Mutating a nanobody against a heavy metal-binding domain-containing protein

The target is a heavy metal-binding domain-containing protein from Pseudomonadota.

Target sequence: MNIITADTLPNNMRIKEIHGIIETTYPIEISKKGFIRGLVERNKNEHQEAYDNFVNSAKELGNGNTIYGVKISTAIGSFSNGTYLYITYYGTIATTEIIE

Starting nanobody, numbered sequentially along the chain: QVQLVESGGGSVQAGGSLRLSCAASGYTNDNITFGWFRQAPGKEREGVAALNRRLDITYYADSVKGRFTVSLDNAKNTVYLQMNSLKPEDTALYYCAAVHSFLPEDRVFTRYAYWGQGTQVTVSA

Co-folded model of the target and the binder:
Amino acid sequence: MNIITADTLPNNMRIKEIHGIIETTYPIEISKKGFIRGLVERNKNEHQEAYDNFVNSAKELGNGNTIYGVKISTAIGSFSNGTYLYITYYGTIATTEIIE
Amino acid sequence: QVQLVESGGGSVQAGGSLRLSCAASGYTNDNITFGWFRQAPGKEREGVAALNRRLDITYYADSVKGRFTVSLDNAKNTVYLQMNSLKPEDTALYYCAAVHSFLPEDRVFTRYAYWGQGTQVTVSA
């Protein structure tokens, strides 16, 4: 799976088919409601987990080999059970090929 | 690969109750959202209820609030839709769906990747 933040492809690649948008939002717990010490020892790899969630979701769909124009957005959300950091990855999923 | 199999549909009189089950397999990521959808004859498919496993939060369409409850049994990997106070307008083919993402409330019934085959619910007057 090729993952590219650029909005355009390298000169040695071309788009065979665009399959649409892929987007995942991964919540990271910042604090739990009801705990004075709301910060629990967290896996320091939670940002990697958010990225892996995005990439693995694209692989499971199986309709493309490339995601390009990748962007990252974050937001804070509160619910009755706690406060969360949302990490959203999104991009265009496509089938690309190398031009030799 | 996520697979979803619905069961528990049937016929019931108005005011009755049914519980739908959705056996889910093939997911290992706790950031999964399950959705219940329905499609009545001649109508577009519509979202009914949703649950995100990681946040343990639920959403309901206005038409079913207070009557329907979505829940997850993690031990059985089964999503439930408890339908109470059923009305004839609840008659539809009900689908279970899933996606590996949190979905915010304004988009909670969009972009689901995995779908079951559906189970019929018929509510007679």
């Amino acid at each position: 799976m090729n993952i590219i933040t650029a909005d355009t492809l390298p000169n040695n690649m071309r788009i065979k088919e665009i399959h649409g948008i892929i987007e995942t939002t991964y919540p990271i717990e910042i604090s739990k409601k009801g705990f004075i010490r709301g910060l629990v020892e967290r896996n320091k790899n939670e940002h990697q987990e958010a990225y892996d969630n995005f990439v693995n979701s694209a692989k499971e769909l199986g309709n493309g080999n490339t995601i390009y124009g990748v962007k990252i957005s974050t937001a804070i959300g509160s619910f009755s059970n706690g406060t969360y950091l949302y990490i959203t990855y999104y991009g265009t999923i496509a089938t690309t090929e190398i031009i030799e | 690969q996520v697979q979803l199999v619905e069961s528990g549909g049937g016929s019931v009189q108005a005011g009755g109750s049914l519980r739908l089950s959705c056996a889910a397999s093939g997911y290992t990521n706790d950031n999964i959202t399950f959705g219940w959808f329905r499609q009545a004859p001649g109508k577009e498919r519509e979202g009914v209820a949703a649950l995100n496993r990681r946040l343990d939060i639920t959403y309901y369409a206005d038409s079913v609030k207070g009557r329907f409850t979505v829940s997850l049994d993690n031990a059985k990997n089964t999503v439930y839709l408890q339908m109470n106070s059923l009305k004839p307008e609840d008659t539809a083919l009900y689908y279970c769906a899933a996606v590996h993402s949190f979905l915010p409330e304004d988009r909670v019934f969009t972009r689901y990747a995995y779908w079951g085959q559906g189970t019929q619910v018929t509510v007679s007057a």

All structures here are computer models, and each effect on binding is a prediction drawn from them, not a measurement.

The first variant carries Y59L in CDR2, and the modelled interaction stays about as strong as in the starting design. The nanobody's Tyr59 only grazes the target's Phe79, and the smaller leucine has no lasting contact with the target. The aromatic ring seems to contribute little from this distance. The starting sequence remains the working design.

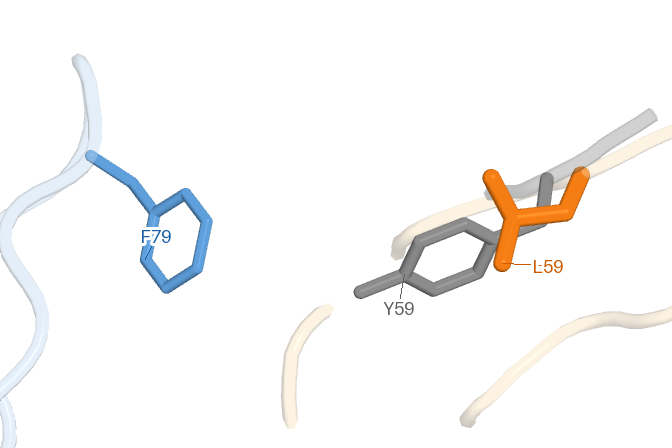
Y59L near the target's Phe79, with the old side chain in gray, the new one in orange and target residues in blue. Here and below, any dashes link polar atoms that lie close in one sampled model; the discussion ignores those that don't recur across predictions.

R111L, in CDR3, also makes little difference to predicted binding. Arg111 hydrogen bonds to the backbone of the target's Ile21. Leucine has no side-chain donor and merely brushes the target's Glu23. The lost bond is apparently worth little, perhaps because water can satisfy the same groups. Arg111 stays.

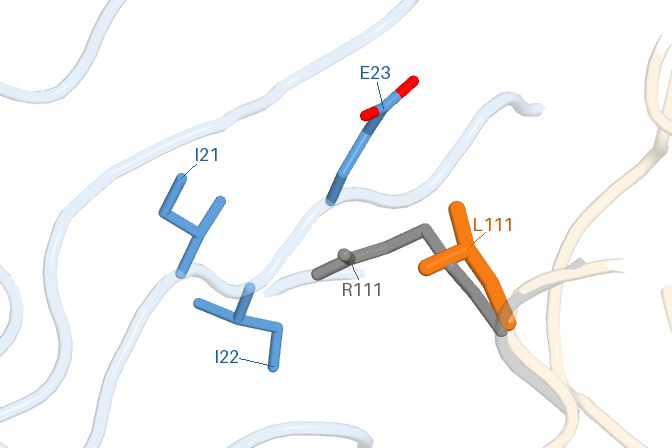
R111L with the target's Ile21, Ile22 and Glu23.

With R54E in CDR2, the nanobody is predicted to bind much more weakly. Arg54 lies against the target's Tyr26 and Pro27, hydrogen bonding to the tyrosine and to the proline backbone. Glutamate is shorter, carries the opposite charge and cannot donate those bonds, which may account for the loss. The variant has no reliable modelled placement on the target, so its own contacts cannot be read. The mutation is discarded.

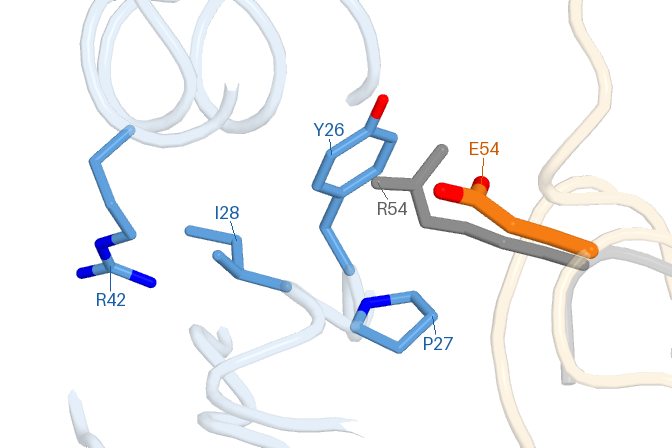
R54E with the target's Tyr26, Pro27, Ile28 and Arg42.

S101L, in CDR3, makes the modelled interaction weaker. Ser101 sits close against a target strand, touching Thr24 and hydrogen bonding to the backbone of Thr25. Leucine removes the hydroxyl and adds bulk, plausibly more than there is room for. This complex is also too uncertain to show what the new side chain does, and serine is retained.

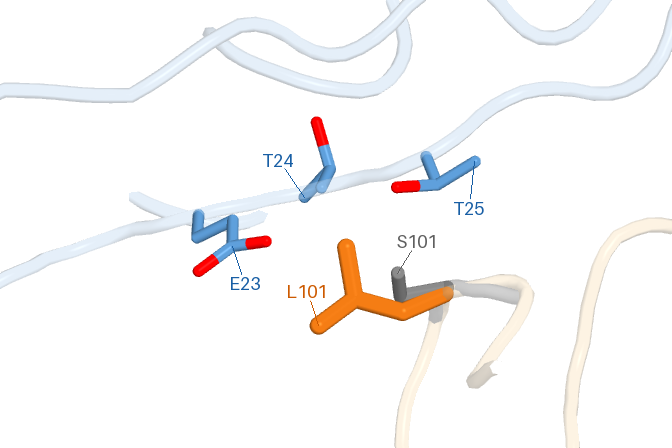
S101L beside the target's Glu23, Thr24 and Thr25, with the variant overlaid on the earlier design's pose.

The next variant combines L55I in CDR2 with A113N in CDR3, and it is predicted to bind more tightly. Ile55 does what Leu55 did, resting on the target's Pro27 and Tyr84 while its backbone hydrogen bonds to Asn81 in a target loop. Ala113 hardly reaches Leu61 on a target helix, whereas the longer Asn113 settles against it. Either that added contact or a better fit of the branched isoleucine could be responsible, and neither mutation is tested alone. Both enter the working design.

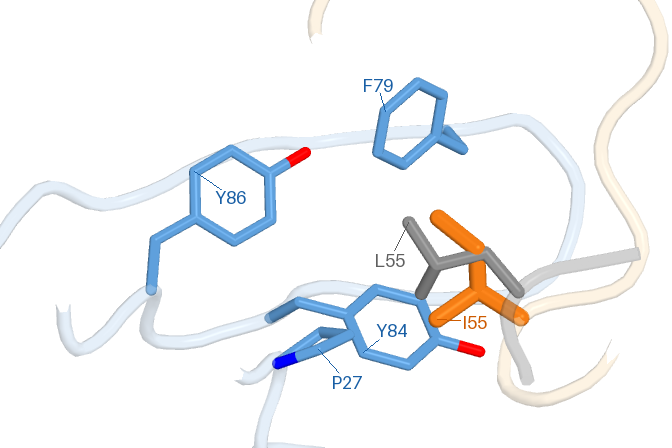
L55I among the target's Pro27, Phe79, Tyr84 and Tyr86.

S101N is predicted to bind more weakly than this updated design. Asparagine preserves the serine's contact with the target's Thr24 and its bond to the Thr25 backbone, and it adds a hydrogen bond to the Glu23 backbone. Elsewhere, the nanobody's Asn113 comes away from the target's Leu61. Since both leucine and asparagine do worse than serine, size looks like the constraint: a larger side chain may shift CDR3 at a cost that extra hydrogen bonding does not repay. Ser101 stays.

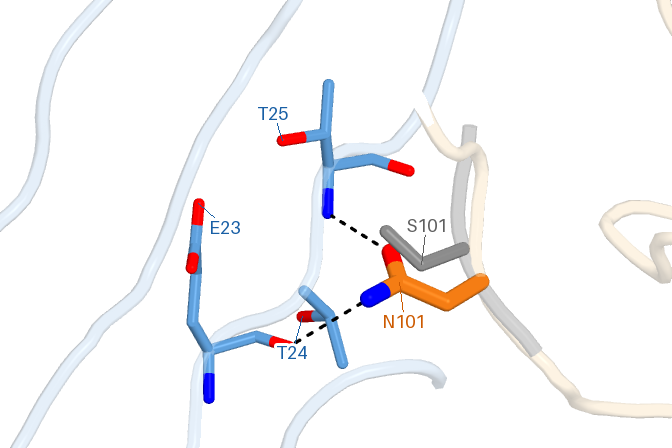
S101N with the target's Glu23, Thr24 and Thr25.

When P104F is introduced in CDR3, the modelled interaction gets stronger. Pro104 makes no persistent contact with the target, but phenylalanine reaches Thr25 and Tyr86 on the target's strands. These residues already touch the nanobody's Phe102, so the new ring extends an existing patch of contact. Covering more of this partly aromatic surface is the likely source of the gain. Phe104 joins the working design.

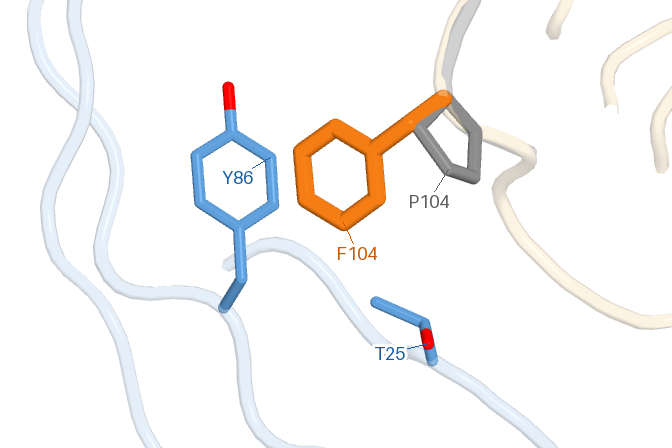
P104F with the target's Thr25 and Tyr86.

D106P, a little further along CDR3, gives a variant predicted to bind more tightly. Neither the aspartate nor the proline is in regular contact with the target, so direct contacts do not explain the result. What does appear is a hydrogen bond from the backbone of the nanobody's His100 to Asn53 on a target helix. Proline restricts backbone motion and may hold the loop in a shape that suits the target, although removing a negative charge could also matter. Pro106 is carried forward.

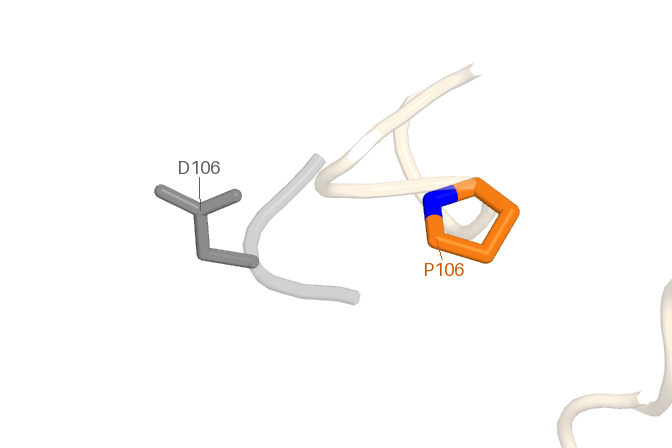
D106P with the old binder overlaid on the new pose, and no target residue near enough to draw.

S101L is tried again, now alongside Phe104 and Pro106, and the modelled interaction gets much weaker. Leucine still touches the target's Thr24 but lacks the serine's bond to the Thr25 backbone. The disturbance spreads along CDR3: Phe102 loses its backbone pairing with the target's Thr25, His100 loses its backbone bond to Asn53, and Asn113 leaves Leu61. His100 picks up packing against the target's Glu60, evidently too little to compensate. This fits a bulky side chain prying the loop off the strand, and the working design keeps serine.

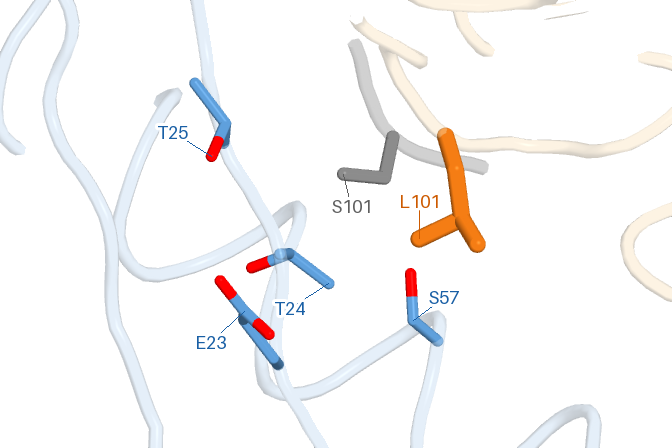
S101L with the target's Glu23, Thr24, Thr25 and Ser57.

Predicted binding becomes far weaker with F102N in CDR3. Phe102 pairs backbone to backbone with the target's Thr25 and spreads its ring over Thr25, Pro27, Phe79 and Tyr86. Asparagine holds on to the pairing and still touches Thr25, Pro27 and Tyr86, but it no longer reaches Phe79. The nanobody's Ile55, which in the working design now also meets Phe79, loses that contact and its backbone bond to Asn81. A small polar amide is probably a poor substitute for a ring in this largely nonpolar patch, even with the backbone in place. Phe102 is kept.

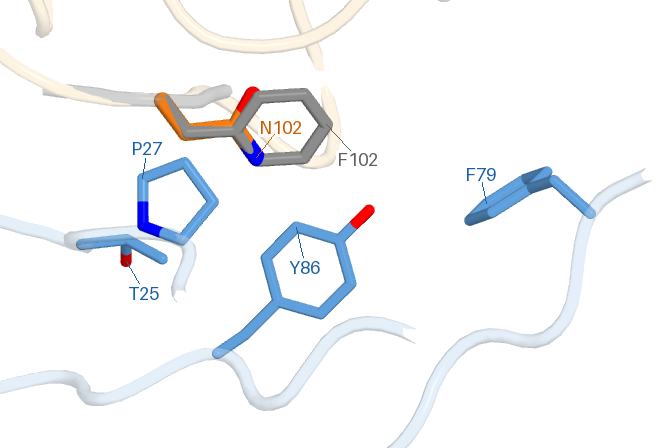
F102N among the target's Thr25, Pro27, Phe79 and Tyr86.

N29D, in CDR1, leaves the modelled interaction essentially unchanged. The nanobody's Asn29 only skims the target's Tyr26 and Asn53, while aspartate forms a hydrogen bond to Asn53. The bond brings no clear benefit, possibly because a charged group must give up contact with water to make it. The mutation is not adopted.

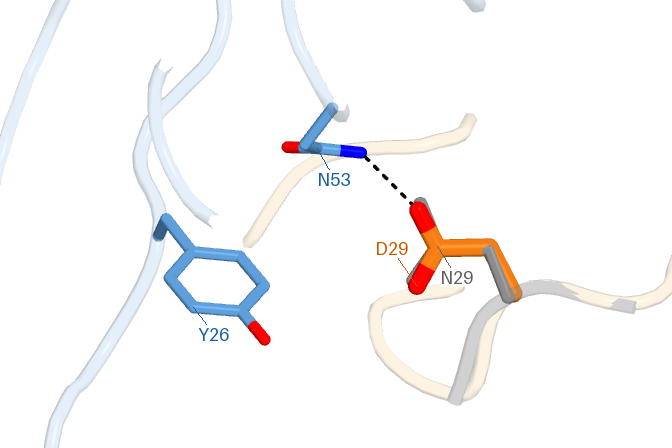
N29D near the target's Tyr26 and Asn53.

The I55F variant, in CDR2, is predicted to bind much more weakly. Ile55 fits against the target's Pro27, Phe79 and Tyr84, with its backbone bonded to Asn81. Phenylalanine retains only the Pro27 and Tyr84 contacts. Next door, the nanobody's Arg54 gains a salt bridge to the target's Glu49 but loses both its packing and its hydrogen bond at Pro27, and the bond from His100 to the target's Asn53 disappears too. The rigid ring seems too large for this spot and may displace the loop. Isoleucine stays.

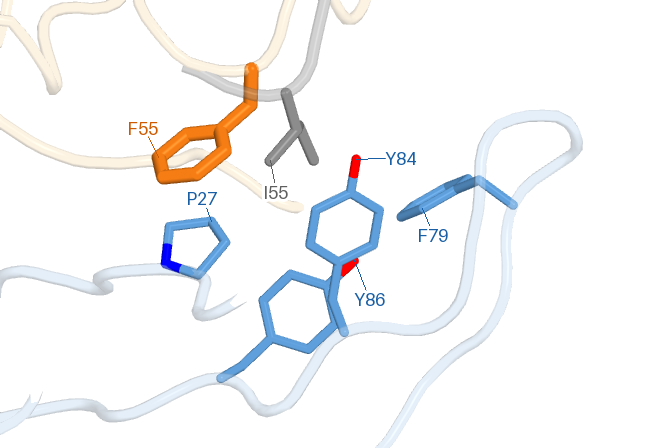
I55F among the target's Pro27, Phe79, Tyr84 and Tyr86.

I55W likewise makes the modelled interaction far weaker. Tryptophan touches the target's Pro27 and Tyr84 and stretches to Ile28 and Glu29, but gives up the isoleucine's contacts with Phe79 and Asn81. On the nanobody, Arg54 again leaves the target's Pro27 and Ile57 leaves Phe79, while Asn29 gains a hydrogen bond to Asn53. Both aromatic substitutions appear to unseat CDR2, suggesting that fit matters more at position 55 than reaching additional surface. The working design is unchanged.

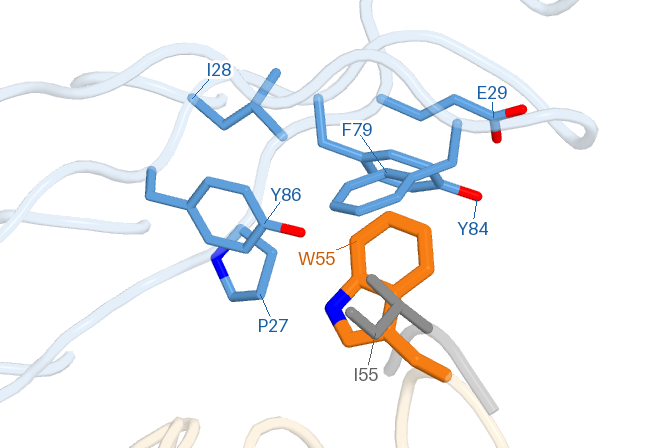
I55W with the target's Pro27, Ile28, Glu29, Phe79, Tyr84 and Tyr86.

With R54D in CDR2, predicted binding is much weaker. In the working design, Arg54 has its packing and hydrogen bonds at the target's Tyr26 and Pro27, plus a salt bridge to Glu46. Aspartate keeps only a glancing contact with Pro27, and the neighbouring Ile55 loses touch with the target's Phe79. As with glutamate, the likely trouble is a side chain that is too short, cannot donate hydrogen bonds and brings negative charge toward the target's Glu46 and Glu49. Arg54 is retained.

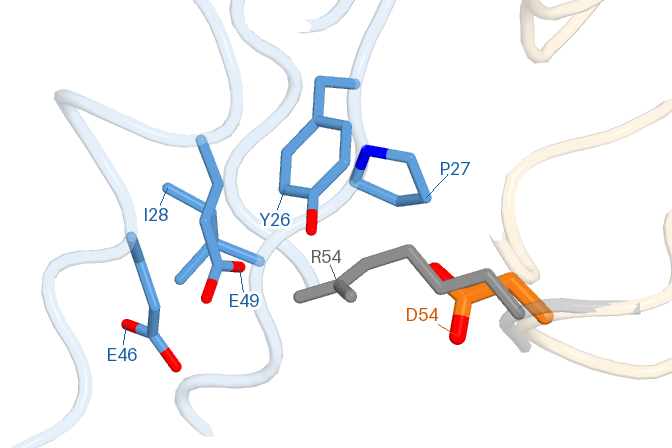
R54D with the target's Tyr26, Pro27, Ile28, Glu46 and Glu49.

A variant pairing I57L in CDR2 with S101T in CDR3 is predicted to bind about as tightly as the working design. Leu57 maintains the isoleucine's contact with the target's Phe79 and also touches Asn81. Thr101 reproduces the serine's contact with Thr24 and its bond to the Thr25 backbone. Elsewhere, the nanobody's Phe104 gains contact with Phe79 as Ile55 loses it, and Asn113 parts from Leu61. Threonine is small and keeps a hydroxyl, which may explain why it is tolerated here, though opposing effects of the two mutations cannot be excluded. Neither is carried forward.

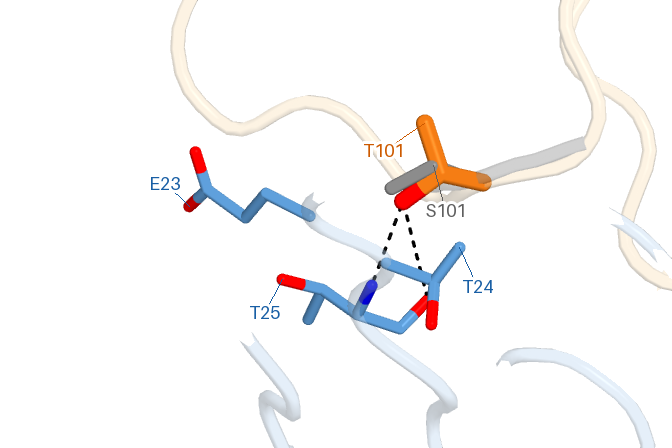
S101T beside the target's Glu23, Thr24 and Thr25.

F102R, in CDR3, makes the modelled interaction much weaker. It puts a long, charged side chain where the phenylalanine ring covers the target's Thr25, Pro27, Phe79 and Tyr86. No dependable arrangement of the complex emerges, so the arginine's contacts are unknown. Together with the asparagine result, this suggests that the patch needs a hydrophobic partner. Phe102 stays.

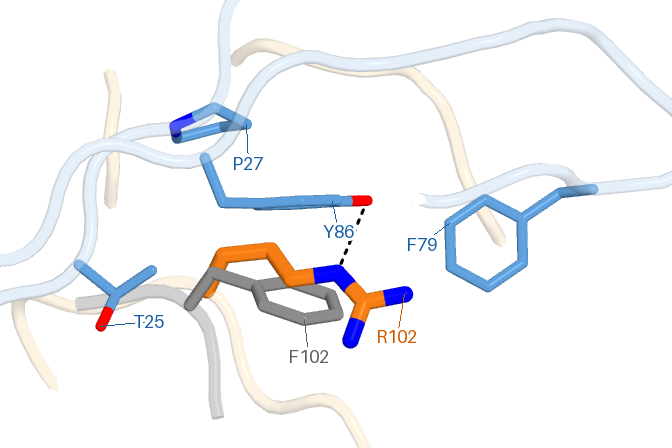
F102R with the target's Thr25, Pro27, Phe79 and Tyr86.

The best design overall carries L55I, P104F, D106P and A113N. It is predicted to bind much more tightly than the starting nanobody, and its interface is modelled with confidence.

Final sequence: QVQLVESGGGSVQAGGSLRLSCAASGYTNDNITFGWFRQAPGKEREGVAALNRRIDITYYADSVKGRFTVSLDNAKNTVYLQMNSLKPEDTALYYCAAVHSFLFEPRVFTRYNYWGQGTQVTVSA

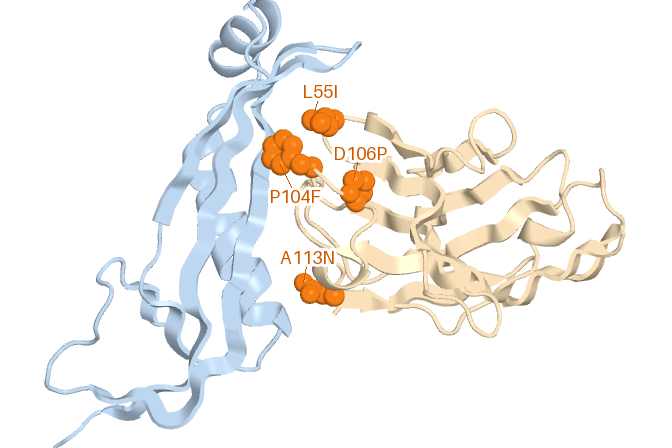
The whole final complex, with the target in pale blue, the nanobody in pale orange and side chains that differ from the start as orange spheres.

The predictions favor a binder that lies close along the target strand around Thr25 and covers the adjoining surface of Pro27, Phe79, Tyr84 and Tyr86. In CDR3, that means a small hydroxyl-bearing residue at 101, serine or possibly threonine, and phenylalanines at 102 and 104, with proline favored behind them at 106. In CDR2, it means arginine at 54, facing the target's Tyr26, Pro27 and Glu46, and a compact aliphatic residue at 55. Isoleucine is the choice there, with a benefit that cannot be separated from that of Asn113 against the target's Leu61. The nanobody's Asn31, His100 and Tyr114 supply hydrogen bonds to the target's Thr25, Asn53 and Glu60, but these positions remain untested. The single mutations tried at 29, 59 and 111 matter little. The models argue against acidic residues at 54, aromatic rings at 55, side chains as large as leucine or asparagine at 101, and polar or charged replacements for Phe102.